# Mutating an antibody Fv against a CdiI immunity protein

The target is a CdiI immunity protein domain-containing protein from Nocardioides.

Target sequence: MTAASEAEWPALWHLMGAYLHQDFDAFGTIDENIDLFVVDSPDLAPALPSEIDRALRALPTEAALEAFVDDLGCQVRAPDNLTYREWLTRIADRVRAATA

Starting heavy (HC) and light (LC) chains, each numbered sequentially: VH: DVQLQESGPSLVKPSQTLSLTCSVTGDSITDRLWSWIRKFPGNRLEYMGYVINDRFTFYNPSLKSRISITRDTSKNQYYLDLNSVTTEDTATYYCANASGVYWGQGTLVTVSA VL: DIVLTQSPATLSVTPGNSVSLSCRASQSVLSRLHWYQQKSHESPRLLIKFASESISGIPSRFSGSGSGTDFTLSINSVETEDFGMYFCQQRYTKLSTFGGGTKLEIK

Here is the predicted structure of the unmutated complex.
């Protein structure tokens, strides 16, 4: 897989590149920006958990996940107390709950 | 100290393209969201859109077929192009950052035959 | 689009008195509502962000409250420099919208 692209990863591409940028705090916390993505992107947000699940299966190491997230355009690092696997899992859970 | 300044024509004829520049000093435009907002006669404010980075922009759906917001990081400028203007596009145009802390002074653009 | 309805349209006040300005949203915007002042021939000036958070350099007489659909900007002891237009803005959805404004004028 492993090259980040909008065609293959449309929900992750938009979340990471358009919401988790360096100016995210103009809109709120990181979690509030994820919530904004859900509100703004009703056609994309429901697919985000499945995209994350697929990425976690395809990329077995933290280094691979970090590189993938960087390639998606994310300007935000995983919180200090979380691995990228844990962080992406929490994002998927948050979006799944918000789109249920 | 961040400053924004709009520049461009003050008079545009109907059917032409309105083109404005926002020049930013005191910070790099690569790390912020930059917006265009206009104020119509009668004090109605309308959010036109913003440029996030080289991949993403957002445009007000009411303007989507006519609007383009772009940037040039080497000049530290971003731009508004609004195509096919009518007299209803007469407004004061502002550039601003996403948080609303920094605004340009505004430029009145009149669309008239 | 989220419609923001500001009331009253005009508010006349004697300097030294306190006022409250209302902004009502057509649906919940949580706390993602912001307040601006705009004087004649000037650009908007951010007063309050996220319903109630203060902005550096803004006098403490300005405060905000509310969440969901009902929001209030309070100005304690209005000063002559405070006269002008006041707008609320929501940034809850990608398409941000503004209220129609309240004009604060001298009584």
């Amino acid at each position: 897989m492993t090259a980040a692209s909008e065609a293959e990863w449309p929900a992750l591409w938009h979340l990471m590149g358009a919401y988790l940028h360096q100016d995210f705090d103009a809109f709120g916390t990181i979690d509030e920006n994820i919530d904004l993505f859900v509100v703004d992107s009703p056609d994309l947000a429901p697919a985000l958990p499945s995209e994350i699940d697929r990425a976690l299966r395809a990329l077995p190491t933290e280094a691979a996940l970090e590189a993938f997230v960087d390639d998606l355009g994310c300007q935000v690092r995983a919180p200090d107390n979380l691995t990228y696997r844990e962080w992406l899992t929490r994002i998927a859970d948050r979006v799944r709950a918000a789109t249920a | 100290d961040v400053q924004l300044q709009e520049s461009g024509p003050s008079l545009v004829k109907p059917s032409q393209t309105l083109s404005l520049t926002c020049s930013v000093t005191g910070d790099s435009i690569t790390d912020r969201l930059w917006s265009w907002i206009r104020k119509f006669p009668g004090n109605r404010l309308e959010y036109m859109g913003y440029v996030i980075n080289d991949r993403f922009t957002f445009y007000n759906p009411s303007l989507k077929s006519r609007i383009s917001i772009t940037r040039d990081t080497s000049k530290n400028q971003y731009y508004l192009d609004l195509n096919s203007v009518t007299t209803e596009d007469t407004a004061t145009y502002y550039c601003a950052n996403a948080s609303g802390v920094y605004w340009g002074q505004g430029t009145l653009v009149t669309v008239s035959a | 689009d989220i419609v923001l309805t500001q009331s009253p349209a005009t508010l006349s006040v004697t300097p030294g008195n306190s006022v409250s300005l209302s902004c009502r949203a057509s649906q919940s915007v949580l706390s993602r509502l912001h307040w601006y002042q705009q004087k004649s021939h000037e650009s908007p000036r951010l007063l309050i962000k996220f319903a109630s958070e203060s902005i550096s350099g803004i006098p403490s007489r300005f405060s905000g409250s509310g969440s969901g659909t009902d929001f209030t900007l309070s100005i304690n002891s209005v000063e002559t420099e405070d006269f002008g237009m006041y707008f609320c803005q929501q940034r809850y959805t990608k398409l941000s919208t503004f209220g129609g404004g309240t004009k604060l004028e001298i009584k």

All structures and binding effects here are computed, not measured.

## Step 1: HC L33F

HC L33 rests against target H21 and F27, and its backbone hydrogen-bonds to target D23. Does the binder attach better with phenylalanine here?

Result: No, it is predicted to attach far less well. No reliable pose emerges, perhaps because the ring is too bulky. Leucine stays.

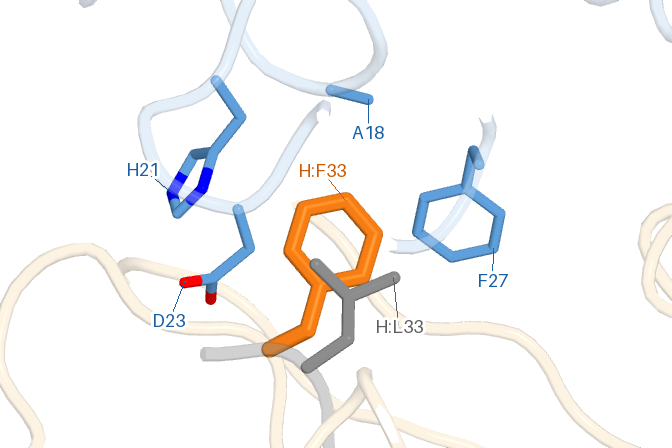
HC L33F beside target A18, H21, D23 and F27, with the old side chain gray, the new orange and the target blue. Here and below, any dashes link polar atoms that lie close in one sampled model; the description keeps to bonds found in a majority of the models.

## Step 2: HC G100F

HC G100 has no consistent target contact. Does phenylalanine gain or lose affinity?

Result: It gains predicted affinity, giving the best design so far. The contacts don't explain why: the ring makes no lasting contact either, and some interactions elsewhere disappear.

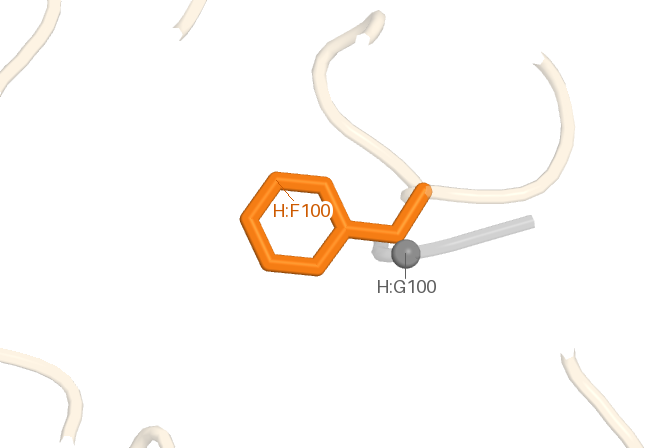
HC G100F, with no target residue close enough to draw.

## Step 3: LC T93I

LC T93 grazes target L36, V39 and D40. Does isoleucine weaken or strengthen the grip?

Result: It greatly weakens the modelled grip and is dropped. The same faint contacts remain, leaving the loss unexplained.

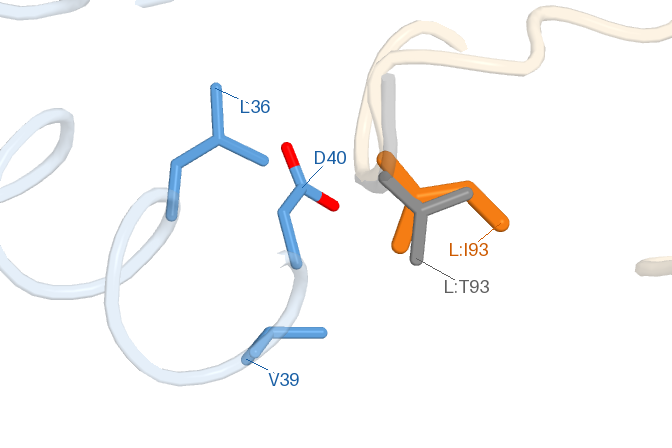
LC T93I near target L36, V39 and D40.

## Step 4: HC D31N, HC N53F, HC S99K

HC D31 touches target Q75, while HC N53 and HC S99 brush target G17 and A26, respectively. Gain, loss or wash?

Result: A large predicted loss, so none is kept. With no dependable pose, the cause is unclear.

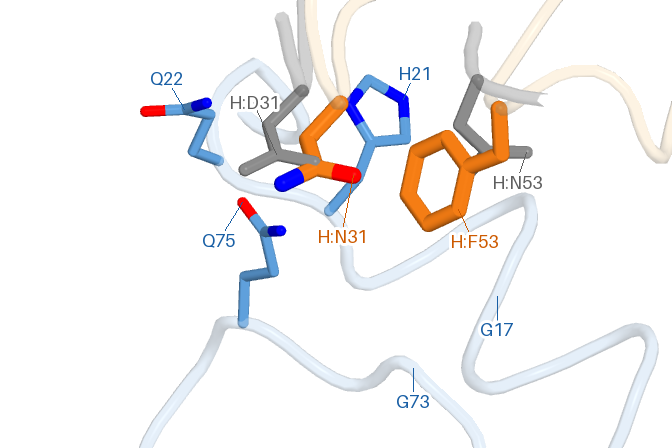
HC D31N and HC N53F near target G17, Q22 and Q75.

## Step 5: HC R32H, LC R32K

HC R32 contacts target Q22 and forms a salt bridge with target D23. LC R32 lies against target E32, hydrogen-bonding to its backbone. Does the mutant attach better?

Result: Yes, it is predicted to attach better, and both mutations carry forward. HC H32 touches the same residues, now hydrogen-bonding to target D23. LC K32 bonds to the backbone of target F27 and forms a salt bridge with target E32. These smaller side chains may fit the acidic surface better, though neither is tested alone.

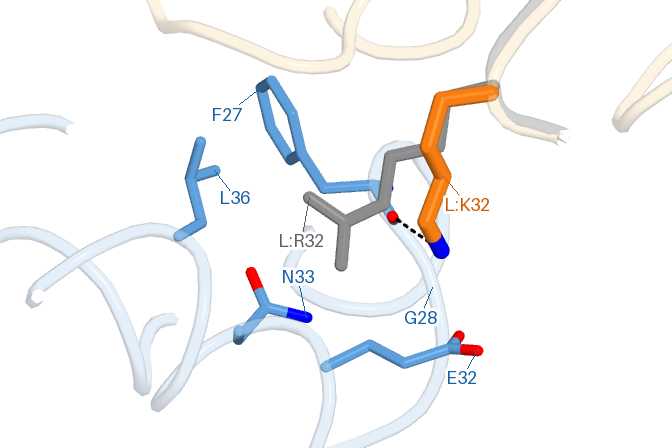
LC R32K near target F27, G28 and E32.

## Step 6: LC T93I

LC T93 still skims target L36, V39 and D40. Does isoleucine gain or lose affinity in this updated background?

Result: Neither; predicted affinity is about the same, and threonine stays. The contacts remain faint. The contrast with step 3 suggests that this mutation's effect depends on the surrounding sequence.

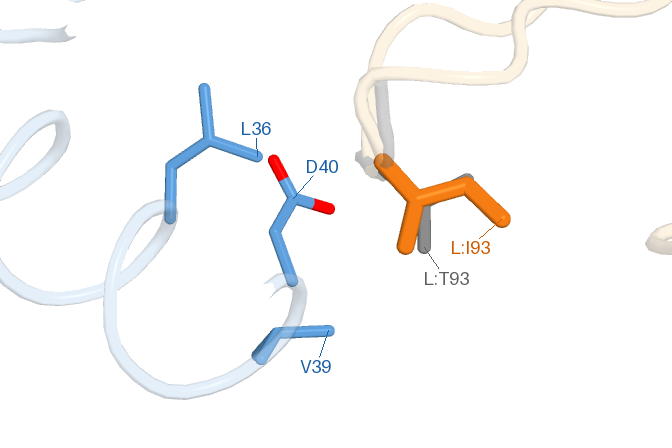
LC T93I beside target L36, V39 and D40.

## Step 7: HC D31N, HC R55N, HC F56R

HC D31 hydrogen-bonds to target Q75. HC R55 contacts target W13 and the backbone of target L72, while HC F56 covers target W13, H14, G17 and A18. Does the grip weaken or strengthen?

Result: The predicted grip weakens sharply, and all three are discarded. No trustworthy pose emerges. Replacing a ring that covers a helix with a charged side chain may contribute.

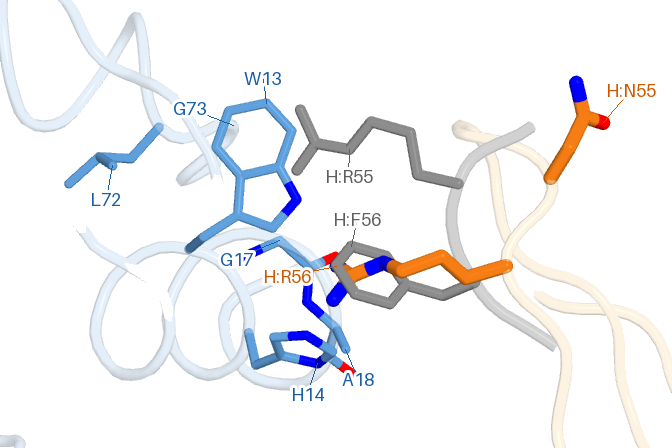
HC F56R and HC R55N, overlaid on the earlier pose, near target W13, H14 and L72.

## Step 8: HC F56S, LC R91M

HC F56 spans that same helical patch, and LC R91 leans on target F27. Gain, loss or wash?

Result: A large computed loss; neither is kept. Methionine preserves the contact with target F27, but serine reaches only target A18. Lacking a side chain, target G17 probably leaves a hollow that a ring covers better than serine can.

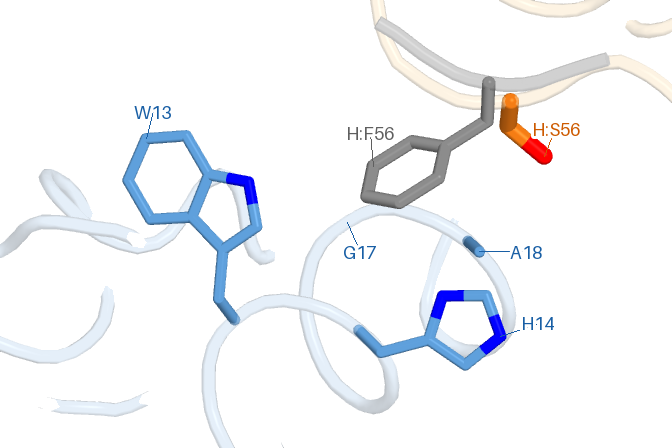
HC F56S against target W13, H14, G17 and A18.

## Step 9: HC D31N, LC K32R, LC K94I

HC D31 bonds to target Q75, LC K32 to target F27 and E32, and the backbone of LC K94 to target D40. Does this variant attach better?

Result: No, predicted attachment is far worse, and it is set aside. The bonds to target Q75 and D40 vanish, as does the salt bridge to target E32. LC I94 touches target L36 and D40, apparently too little compensation.

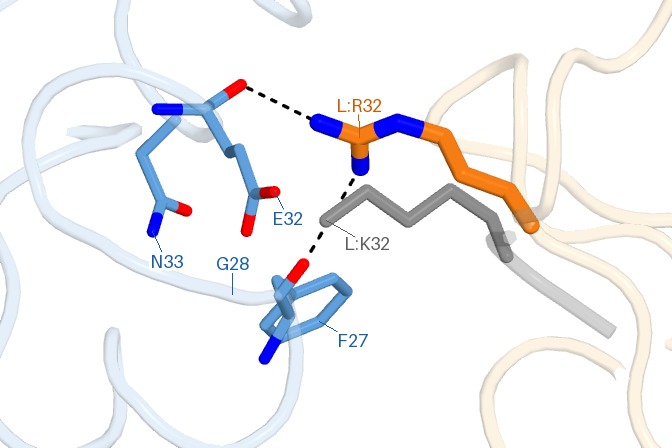
LC K32R near target F27, G28 and E32.

## Step 10: HC F56T, LC F50L, LC T93L

HC F56 covers the helix around target G17, LC F50 sits on target F27 and G28, and LC T93 grazes target L36, V39 and D40. Is affinity gained or lost?

Result: Much predicted affinity is lost, so nothing carries forward. The pose is uncertain, plausibly because two interface rings go at once.

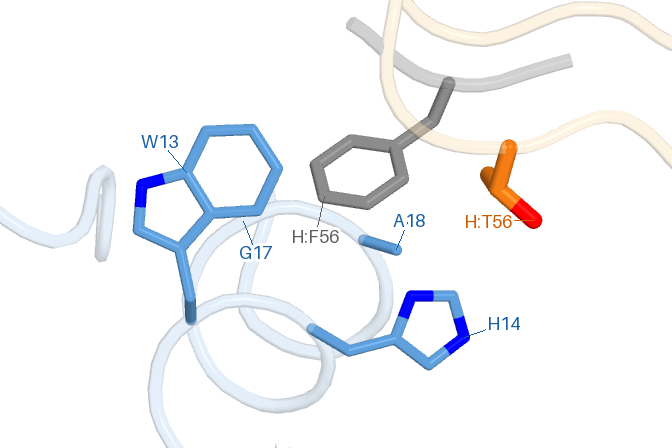
HC F56T near target W13, H14, G17 and A18.

## Step 11: LC F50L

LC F50 lies over the loop at target F27 and G28. Does leucine alone weaken or strengthen the grip?

Result: It severely weakens the modelled grip, so phenylalanine stays. Leucine makes no sustained contact, suggesting that this loop needs a ring's reach and flat face as well as hydrophobicity.

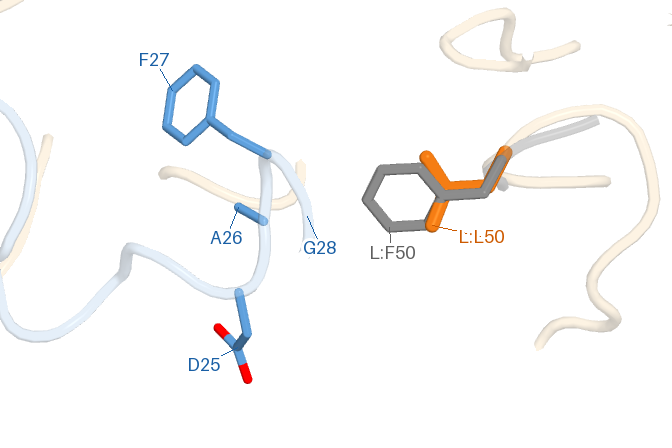
LC F50L beside target A26, F27 and G28.

## Step 12: HC I52V, LC F50W, LC R91K

HC I52 touches target A18 and H21, LC F50 touches target F27 and G28, and LC R91 also meets target F27. Gain, loss or wash?

Result: A predicted loss; all three are dropped. Valine loses target A18, and tryptophan trades target G28 for A26. Lysine adds a hydrogen bond to the backbone of target A26, which seemingly cannot offset the altered packing.

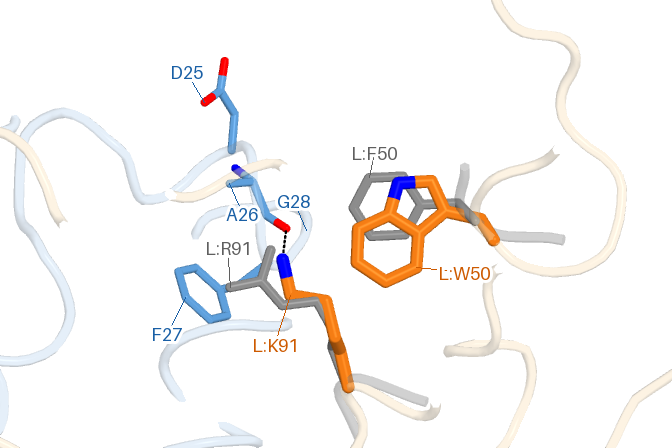
LC F50W and LC R91K near target A26, F27 and G28.

## Step 13: HC I52L, LC T93I, LC K94Y

HC I52 contacts target A18 and H21, LC T93 brushes the helix around target V39, and LC K94 engages only target D40. Does the binder now attach better?

Result: Yes, predicted attachment improves, making this the best design so far. HC L52 keeps both contacts, and LC I93 settles against target V39. LC Y94 retains its backbone bond to target D40, nestles against target Y19, F27 and L36, and hydrogen-bonds to target H21 and the backbone of target A18. A ring with a polar tip plausibly suits this mixed pocket, but no single mutation can be credited.

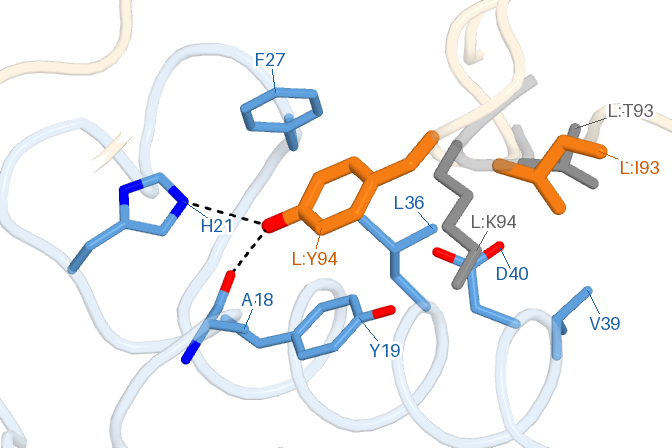
LC K94Y and LC T93I among target Y19, H21, F27, V39 and D40.

## Step 14: HC H32R, LC I93S, LC Y94I

HC H32 contacts target Q22 and D23, LC I93 meets target V39, and LC Y94 occupies the pocket beside target Y19. Does the variant gain or lose affinity?

Result: It loses predicted affinity and is discarded. Arginine forms a salt bridge with target D23 but leaves target Q22, and serine loses target V39. Isoleucine keeps hydrophobic contacts without tyrosine's hydrogen bonds. Any of these could contribute.

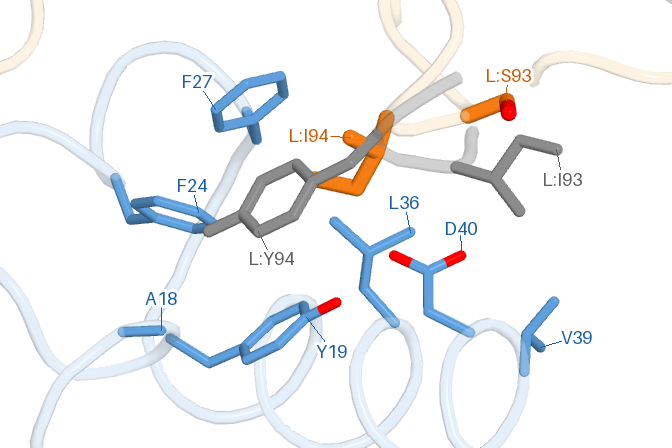
LC Y94I and LC I93S near target Y19, F24, F27 and V39.

## Step 15: HC Y50L, LC F50W, LC R91F

HC Y50 skims target A18, LC F50 covers target F27 and G28, and LC R91 adjoins target F27. Does the grip weaken or strengthen?

Result: The computed grip weakens, so none stays. Both new rings preserve the old contacts, but HC L50 loses touch with the target and LC K32 loses its salt bridge to target E32, which may explain the decline.

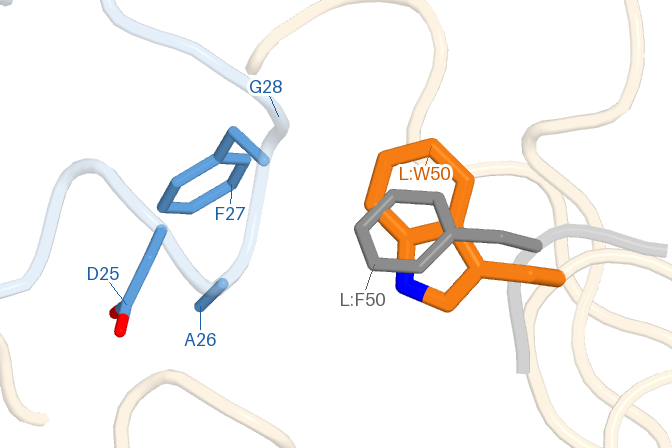
LC F50W beside target A26, F27 and G28.

## Step 16: LC Y94R

LC Y94 contacts target A18, Y19, H21, F27, L36 and D40. Is arginine a gain, loss or wash?

Result: A predicted wash, and tyrosine stays. Arginine gives up the pocket, keeps the backbone bond to target D40 and adds a salt bridge there. Charge pairing may make up for the lost packing.

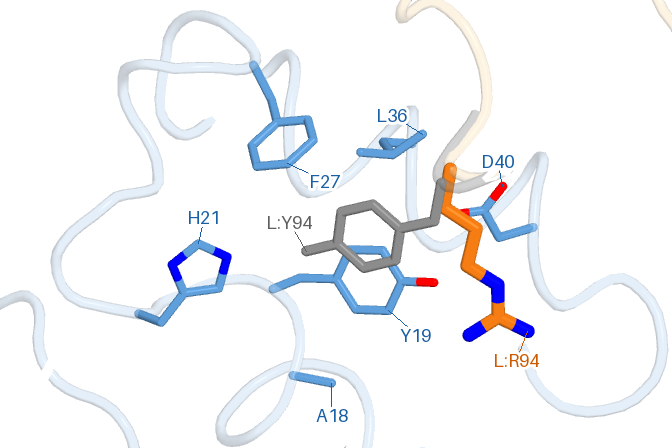
LC Y94R near target Y19, H21, L36 and D40.

## Step 17: LC I93T

LC I93 rests on target V39. Does restoring threonine make the binder attach better?

Result: No, predicted attachment is about as before, and isoleucine remains. Threonine only grazes target L36, V39 and D40, so the closer contact probably adds little.

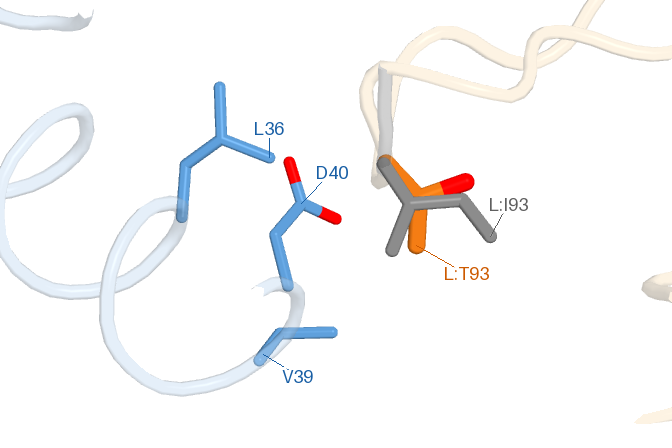
LC I93T near target L36, V39 and D40.

## What this target wants from a binder

The overall best design comes from step 13 and is predicted to bind far better than the start, with a confidently modelled interface. It carries HC R32H, HC I52L, HC G100F, LC R32K, LC T93I and LC K94Y.

Final sequence: VH: DVQLQESGPSLVKPSQTLSLTCSVTGDSITDHLWSWIRKFPGNRLEYMGYVLNDRFTFYNPSLKSRISITRDTSKNQYYLDLNSVTTEDTATYYCANASFVYWGQGTLVTVSA VL: DIVLTQSPATLSVTPGNSVSLSCRASQSVLSKLHWYQQKSHESPRLLIKFASESISGIPSRFSGSGSGTDFTLSINSVETEDFGMYFCQQRYIYLSTFGGGTKLEIK

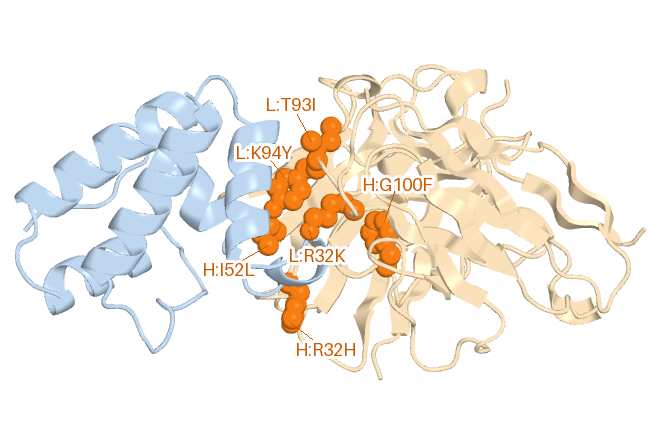
The final complex, with the target pale blue, the binder pale orange and mutated side chains as orange spheres.

The predictions favor phenylalanine at HC 56, on the helix from target W13 to A18, and at LC 50, over target F27 and G28. Leucines fit at HC 33, beside target F27, and at HC 52, against target A18 and H21. They also favor HC F100, for reasons the contacts don't reveal.

Around this core, the preferred design pairs HC D31 with target Q75, HC H32 with target D23, HC R55 with the backbone of target D71 and L72, and LC K32 with target E32. LC 94 does about equally well with a pocket-filling tyrosine or an arginine paired with target D40, and in the final background LC 93 accepts isoleucine or threonine.

The predictions argue against phenylalanine at HC 33 and leucine at LC 50. Variants with polar residues at HC 56, asparagine at HC 31, tryptophan at LC 50 or isoleucine at LC 94 also fare worse, though these changes appear only alongside other mutations.